Q: The target is a DUF6894 domain-containing protein from Methylobacteriaceae, possibly a single domain of it: MPRFYIDTHDHISVVDEDGYDLPNEAAVRALVQRSLVGMAAEAALARSASRIRADVRDETGQRVMSATVSVAIEWAEEAGDGNGVLE

The starting antibody Fv is: VH: QVQLVQSGAEVKKPGSSVKVSCKASGGSLRYYYISWVRQAPGQGLEWMGGIFPLRGTINYAQKFQGRVTITADESTSTAYMELSSLRSEDTAVYYCARNPPLGGFYFPGFGPAMRIWGQGTTVTVSS VL: QSALTQPASVSASPGQSITISCTGTSSDVGVYGGVSWYQQHPGKAPKLLIFDNDLYISGVSHRFSGSKSGNTASLTISGLQAEDEADYYCASVDSNRNVVFGTGTKVTVL

Predicted starting complex, target first:
Amino acid sequence: MPRFYIDTHDHISVVDEDGYDLPNEAAVRALVQRSLVGMAAEAALARSASRIRADVRDETGQRVMSATVSVAIEWAEEAGDGNGVLE
Amino acid sequence: QVQLVQSGAEVKKPGSSVKVSCKASGGSLRYYYISWVRQAPGQGLEWMGGIFPLRGTINYAQKFQGRVTITADESTSTAYMELSSLRSEDTAVYYCARNPPLGGFYFPGFGPAMRIWGQGTTVTVSS
Amino acid sequence: QSALTQPASVSASPGQSITISCTGTSSDVGVYGGVSWYQQHPGKAPKLLIFDNDLYISGVSHRFSGSKSGNTASLTISGLQAEDEADYYCASVDSNRNVVFGTGTKVTVL
């Protein structure tokens, strides 16, 4: 079973030294998606903006997937500049 | 291989405190959430709390709030759990366990997954 | 904090299938991710079998499978073998961010 290492980055970089034994890319994507959504939900309650990236490495150390979640909250008085900045 | 090695068995009197250590060898605690779980004789598993040293996050189970203190020393790759005001009901085997750290949160969207466990530390509280 | 409810014991003959239920409430199952399952032989630390309802750990037999419906998670052991005789615990995270274990199920292989 292939092993994948899932590092995450927000204001802190967390390196996965253990890895996950997952059968295929679809299983990796599902785990990453659920994890990023959970992390973003927790972070959004504490901030007006947040961005969290996951980088998946295979056993050779090569990046095979990258995923990002972003949450931005803007009051109406702050609108007018920087539309689409987080993408 | 990563192993969690715990301190030896202890016999304590009621009203005293115990401090159990959990040392990672062959790996680190830096990027991991470390949980503490106990099991009284003939009983089930009971989560006490945990720590993620890199983020400075500490969680205590509501039942143990005020009696348990969980700490870690990254330089020695060792986590500690101290339980105070001991009673006979605190007689149990105490385990540490290492969770996948995804994002430095305890359960970042997939719930509990205590993959690597220490061997357990028996604490006996008797007069 | 209430434990998740499991049957106290289940027994079956070698080669049969068994299912262990793990029942909680909407405040302690499905709140923060899925349910995990642990096997514990006497005198040993627990061993993680299943996490996030149905994802297994490498080296775990595919005879073990997990599922969840509503507030009830299930662990199924197919093709029961003598070494499957152990205690089994489920775990989840409740709305207070506490890990909650099930009451435990003793599996006996007849």

Where does it sit?

A: Against the target's strand and loop stretch from Asp10 to Asp21, and a helix bearing Leu31, Arg34 and Glu42. H: and L: mark the antibody's heavy and light chains, each numbered sequentially; target residues have no prefix. Every structure and effect on binding here comes from calculation, not experiment.

Q: What do H:P108L in CDR-H3 and L:F51V in the framework do?

A: The mutant is predicted to bind worse. H:Pro108 only grazes Met39, while leucine rests against Glu42; position L:51 stays out of contact. However, H:Gly109 loses its backbone hydrogen bond to Arg34 and H:Phe110 leaves Leu31, suggesting a loosened hold on the helix.

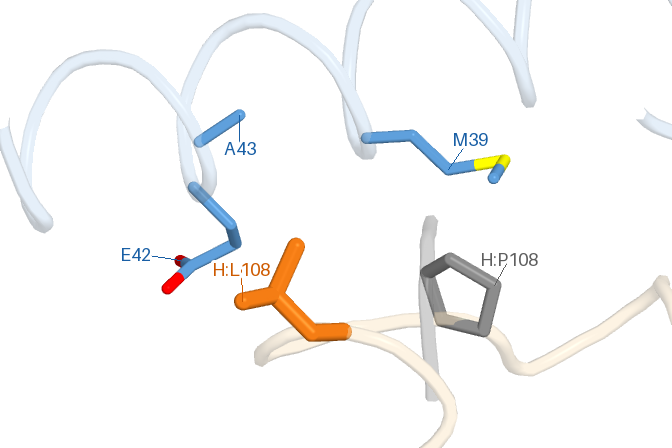
H:P108L near Met39, Glu42 and Ala43, with the old binder laid onto the new pose, the old side chain gray, the new orange and target residues blue. Throughout, dashed lines are the polar contacts of just the one model drawn; the text follows the consensus of the predictions, so the two can differ.

Q: And H:S28H with H:Y32H, in CDR-H1?

A: Predicted binding is about unchanged. H:Tyr32's hydrogen bond to the Glu17 backbone goes, and the histidines only brush Glu17 and Asp18. H:Pro101 shifts from Val14 to Asp18. The starting design remains the best design so far.

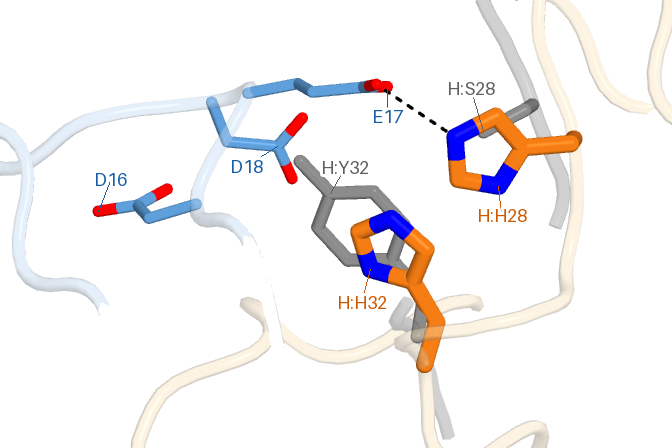
H:Y32H and H:S28H beside Asp16, Glu17 and Asp18.

Q: What about glutamines there, H:S28Q and H:Y32Q?

A: The calculation is again indifferent. The tyrosine's bond is lost, but the backbone of H:Gln28 now bonds to Glu17 and H:Phe110 reaches Tyr20, which may compensate.

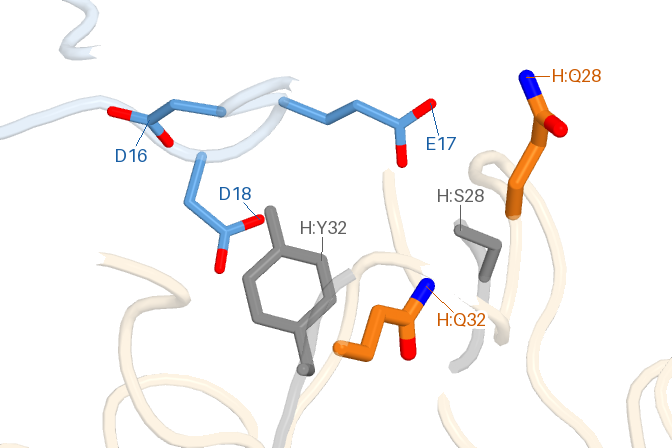
H:Y32Q and H:S28Q beside Asp16, Glu17 and Asp18.

Q: How do H:G103E in CDR-H3 and L:R97I in CDR-L3 fare?

A: They are a predicted loss, with no reliable placement of the antibody. Isoleucine cannot keep L:Arg97's salt bridge to Glu42, and glutamate replaces a non-contacting glycine with negative charge facing an acidic target. Either could be responsible.

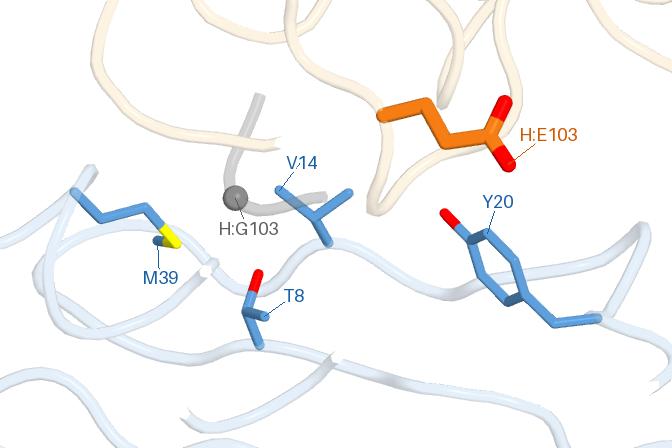
H:G103E laid onto the earlier design's pose, with Thr8, Val14, Tyr20 and Met39.

Q: Take H:R30Y in CDR-H1, with H:P101N and H:Y106W in CDR-H3.

A: The calculation disfavors them. Where proline simply leans on Val14, H:Asn101 adds hydrogen bonds to Tyr20 and the Ile6 backbone. The other two positions make no lasting contact, and the H:Gly109 bond to Arg34 goes. These contacts do not readily explain the loss.

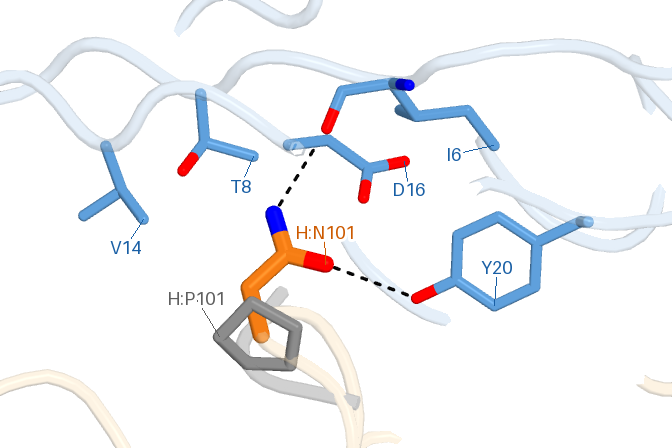
H:P101N among Ile6, Thr8, Val14, Asp16 and Tyr20.

Q: And H:P101N and H:Y106W with H:M114F, also in CDR-H3?

A: That is predicted to bind about as well as the start. Here H:Asn101 only grazes Tyr20, and the other positions stay clear of the target. The asparagine's bonding seems to depend on its surroundings.

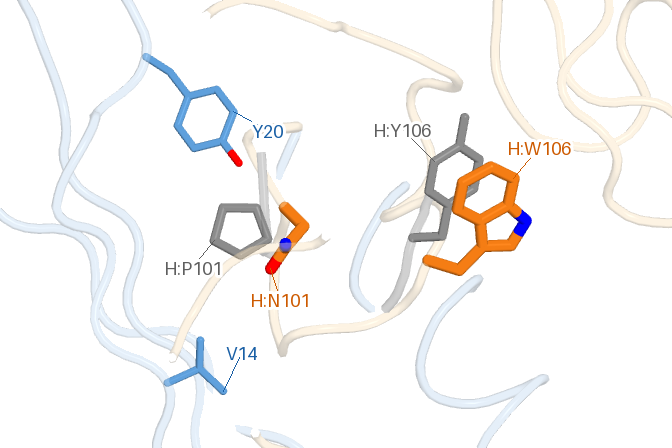
H:P101N and H:Y106W, with Val14 and Tyr20.

Q: What of H:L54F in CDR-H2 and L:G33D in CDR-L1?

A: They are expected to hurt, and the modelled placement becomes uncertain. H:Leu54 lies against Ile12, where a rigid ring may fit poorly. L:Gly33 has no contact to lose, but aspartate could alter its loop or repel target acids.

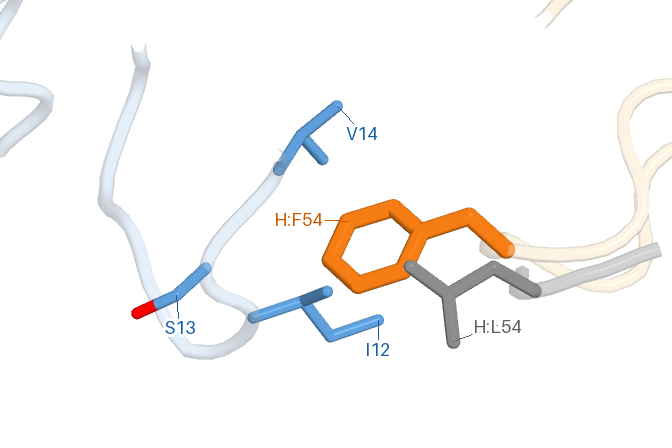
H:L54F laid onto the earlier design's pose, beside Ile12, Ser13 and Val14.

Q: Consider H:P100K and H:I116Y in CDR-H3, with L:Y56L in CDR-L2.

A: No real change is predicted. Lysine keeps proline's contact with Tyr20, forms a salt bridge with Asp18 and bonds to the Gly19 backbone; H:Tyr116 also bonds to Asp18. But H:Arg115 loses Gly19, H:Gly109 loses Arg34, and position L:56 leaves Met1. The trades appear to cancel.

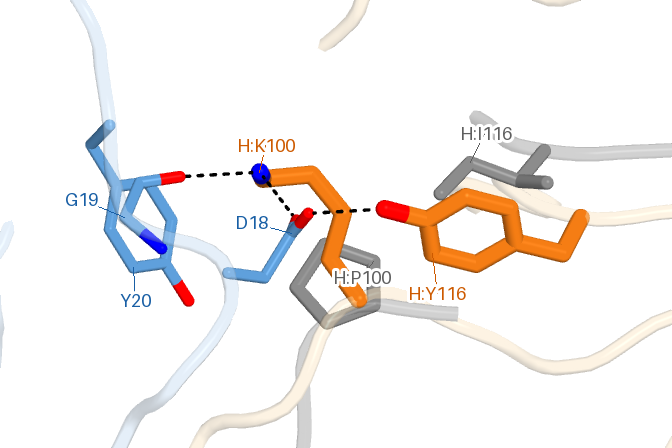
H:P100K and H:I116Y beside Asp18, Gly19 and Tyr20.

Q: What about H:S28E and H:Y32I, plus H:F52Y in CDR-H2?

A: Binding is predicted to be worse, and no trustworthy arrangement emerges. Isoleucine cannot make H:Tyr32's side-chain bond to Glu17, and glutamate brings like charge toward that acidic loop. H:Phe52 only skims Val14 beforehand. The cause cannot be isolated.

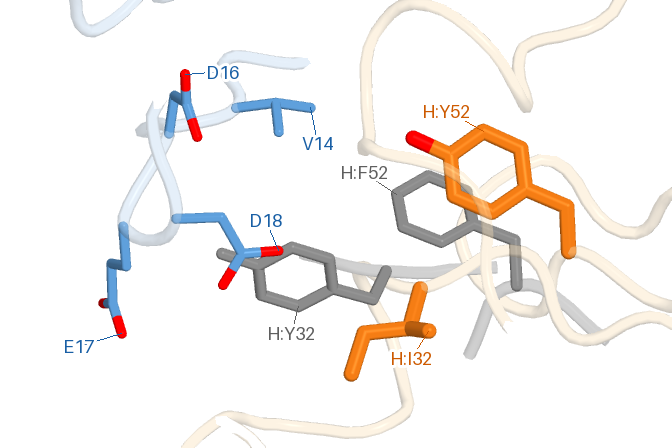
H:Y32I and H:F52Y with Val14, Asp16, Glu17 and Asp18.

Q: And H:L102F in CDR-H3 with L:G34E in CDR-L1?

A: The calculation rates it about level. H:Leu102 nestles among Ile6, Tyr20 and Ser35; phenylalanine also reaches Thr8, Leu31, Val32 and Ala54, while L:Glu34 stays unengaged. The antibody shifts, though, shedding other contacts with Val14, Arg34 and Leu31, which may offset the fuller pocket.

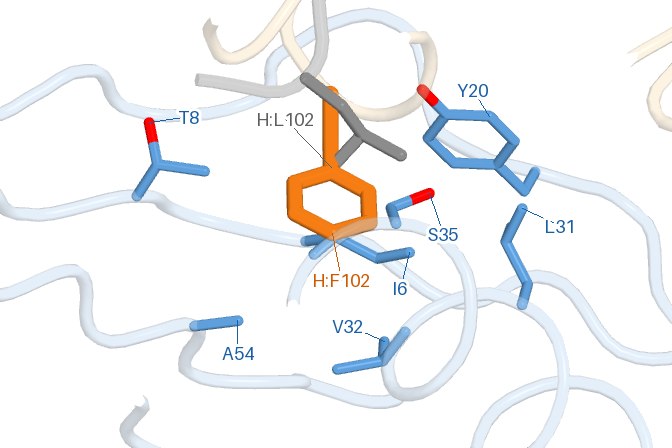
H:L102F among Ile6, Thr8, Tyr20, Leu31, Val32, Ser35 and Ala54.

Q: How do H:P101N, H:P108G and H:F110L, all in CDR-H3, fare?

A: The mutant is predicted to bind better and becomes the best design so far, carrying all three forward. H:Asn101 trades Val14 for Asp16 and hydrogen bonds to Tyr20 and the Ile6 backbone. H:Gly108 and H:Leu110 make no lasting contact, but L:Phe51 takes over Leu31, and CDR-H1 closes on Glu17. Replacing two prolines may let the loop settle differently; asparagine brought no predicted gain in its earlier combinations.

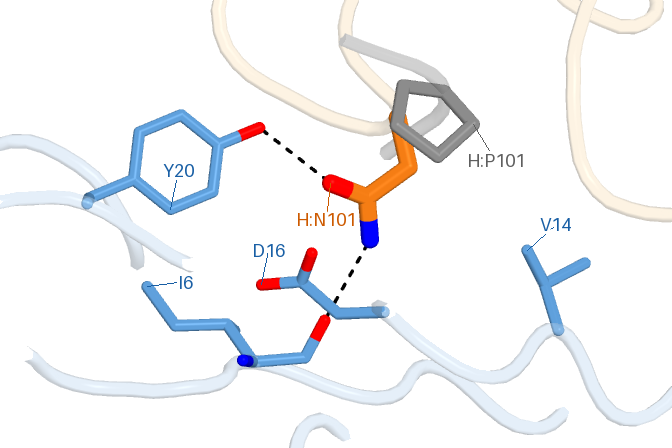
H:P101N with Ile6, Val14, Asp16 and Tyr20.

Q: On that design, what do H:Y32F and, in CDR-L2, L:D54L do?

A: They bring a large predicted loss. Phenylalanine still touches Glu17 but lacks the hydroxyl to bond to its backbone, and leucine removes a salt bridge that L:Asp54 makes with Arg34. H:Ser28's bond to Glu17 and L:Arg97's bridge to Glu42 also go. Polar links thus fail at both the loop and the helix, so neither edit can be blamed alone.

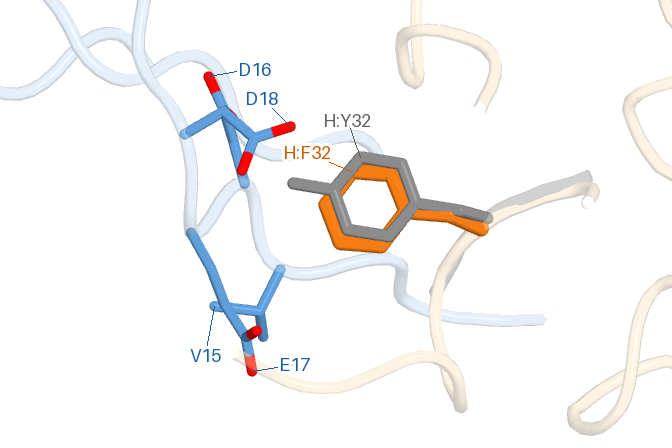
H:Y32F beside Val15, Asp16, Glu17 and Asp18.

Q: Take H:Y32R, with H:R55Y in CDR-H2 and H:F107V in CDR-H3.

A: The calculation strongly disfavors this mutant. The antibody moves, and H:Arg32 leaves Glu17 and Asp18 to graze Val14 and Val15. H:Arg55's salt bridge to Asp10 is gone, its replacement lying against Glu42 and Ala43 instead. Valine loses H:Phe107's contact with Glu42. The original residues may together hold the orientation.

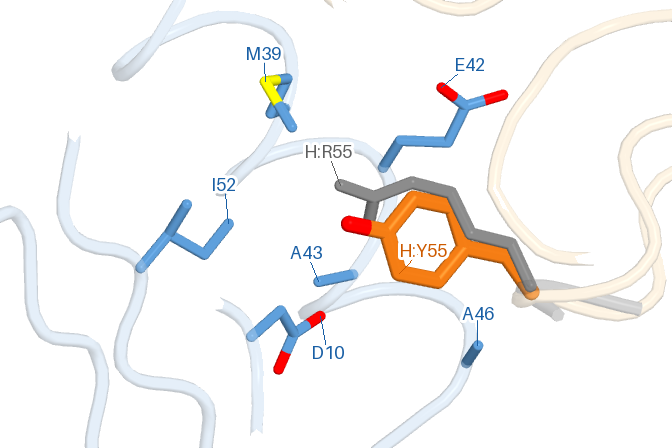
H:R55Y with the old binder laid onto the new pose, showing Asp10, Met39, Glu42, Ala43, Ala46 and Ile52.

Q: What about H:L54I with H:Y106W?

A: This is a predicted gain, and both edits join the best design so far. Isoleucine rests on Ile12 as leucine does, tryptophan touches Glu42 less than tyrosine does, and L:Phe51 leaves Leu31. The contacts do not explain the gain, and neither edit is tested alone.

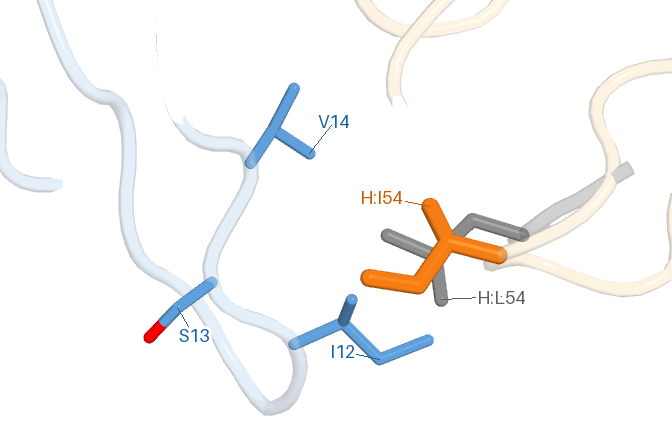
H:L54I beside Ile12, Ser13 and Val14.

Q: And H:Y32R with H:G108K and, in CDR-L2, L:S58Y?

A: That mutant is predicted to bind far worse. H:Arg32 swaps tyrosine's backbone bonds for salt bridges with Glu17 and Asp18, but H:Asn101 loses its bonds to Ile6 and Tyr20, and H:Ser28 its bond to Glu17. H:Lys108 only skims the helix, and L:Tyr58 touches Asp21 without serine's hydrogen bond. Matching charges apparently cannot make up for the lost network.

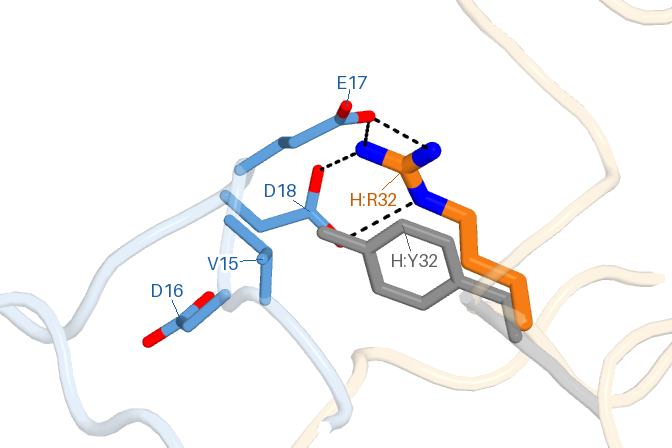
H:Y32R beside Val15, Asp16, Glu17 and Asp18.

Q: Which design is best overall?

A: The one carrying H:L54I, H:P101N, H:Y106W, H:P108G and H:F110L. It is predicted to bind far better than the start, with moderate confidence in the modelled interface. Its sequence is: VH: QVQLVQSGAEVKKPGSSVKVSCKASGGSLRYYYISWVRQAPGQGLEWMGGIFPIRGTINYAQKFQGRVTITADESTSTAYMELSSLRSEDTAVYYCARNPNLGGFWFGGLGPAMRIWGQGTTVTVSS VL: QSALTQPASVSASPGQSITISCTGTSSDVGVYGGVSWYQQHPGKAPKLLIFDNDLYISGVSHRFSGSKSGNTASLTISGLQAEDEADYYCASVDSNRNVVFGTGTKVTVL

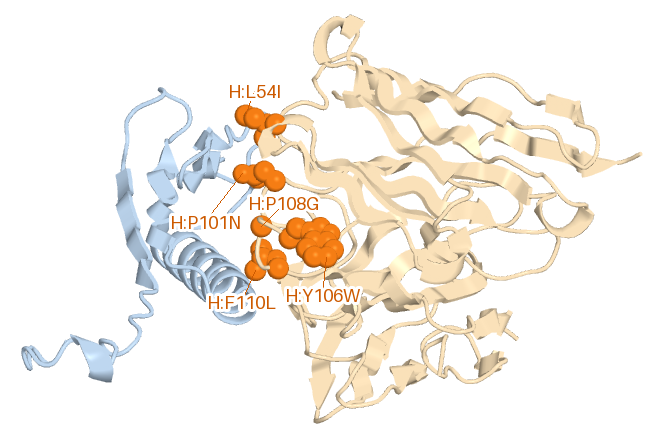
The final complex, target pale blue and binder pale orange, with side chains that differ from the start as orange spheres.

Q: What does this target want from a binder?

A: The predictions favor a nonpolar core edged with well-placed polar groups. At the center, H:Leu102 fits among Ile6, Tyr20, Leu31 and Ser35, H:Leu110 now lies along the helix, and H:Asn101 bonds to Ile6 and Tyr20. An aliphatic side chain at H:54 covers Ile12.

Along the acidic edge, they favor hydroxyls at H:28 and H:32 for Glu17 and Asp18, and at L:58 for Asp21, with H:Arg55 and H:Arg98 pairing with Asp10 and Asp18. Arg34 is met by acids, L:Asp52 and L:Asp54.

Since every mutant combines edits, the cautions are tentative. The predictions disfavor combinations that replace salt-bridging residues with greasy ones, put leucine or lysine at H:108, or put arginine or a nonpolar residue at H:32. Extra contacts are not expected to help when they displace existing ones.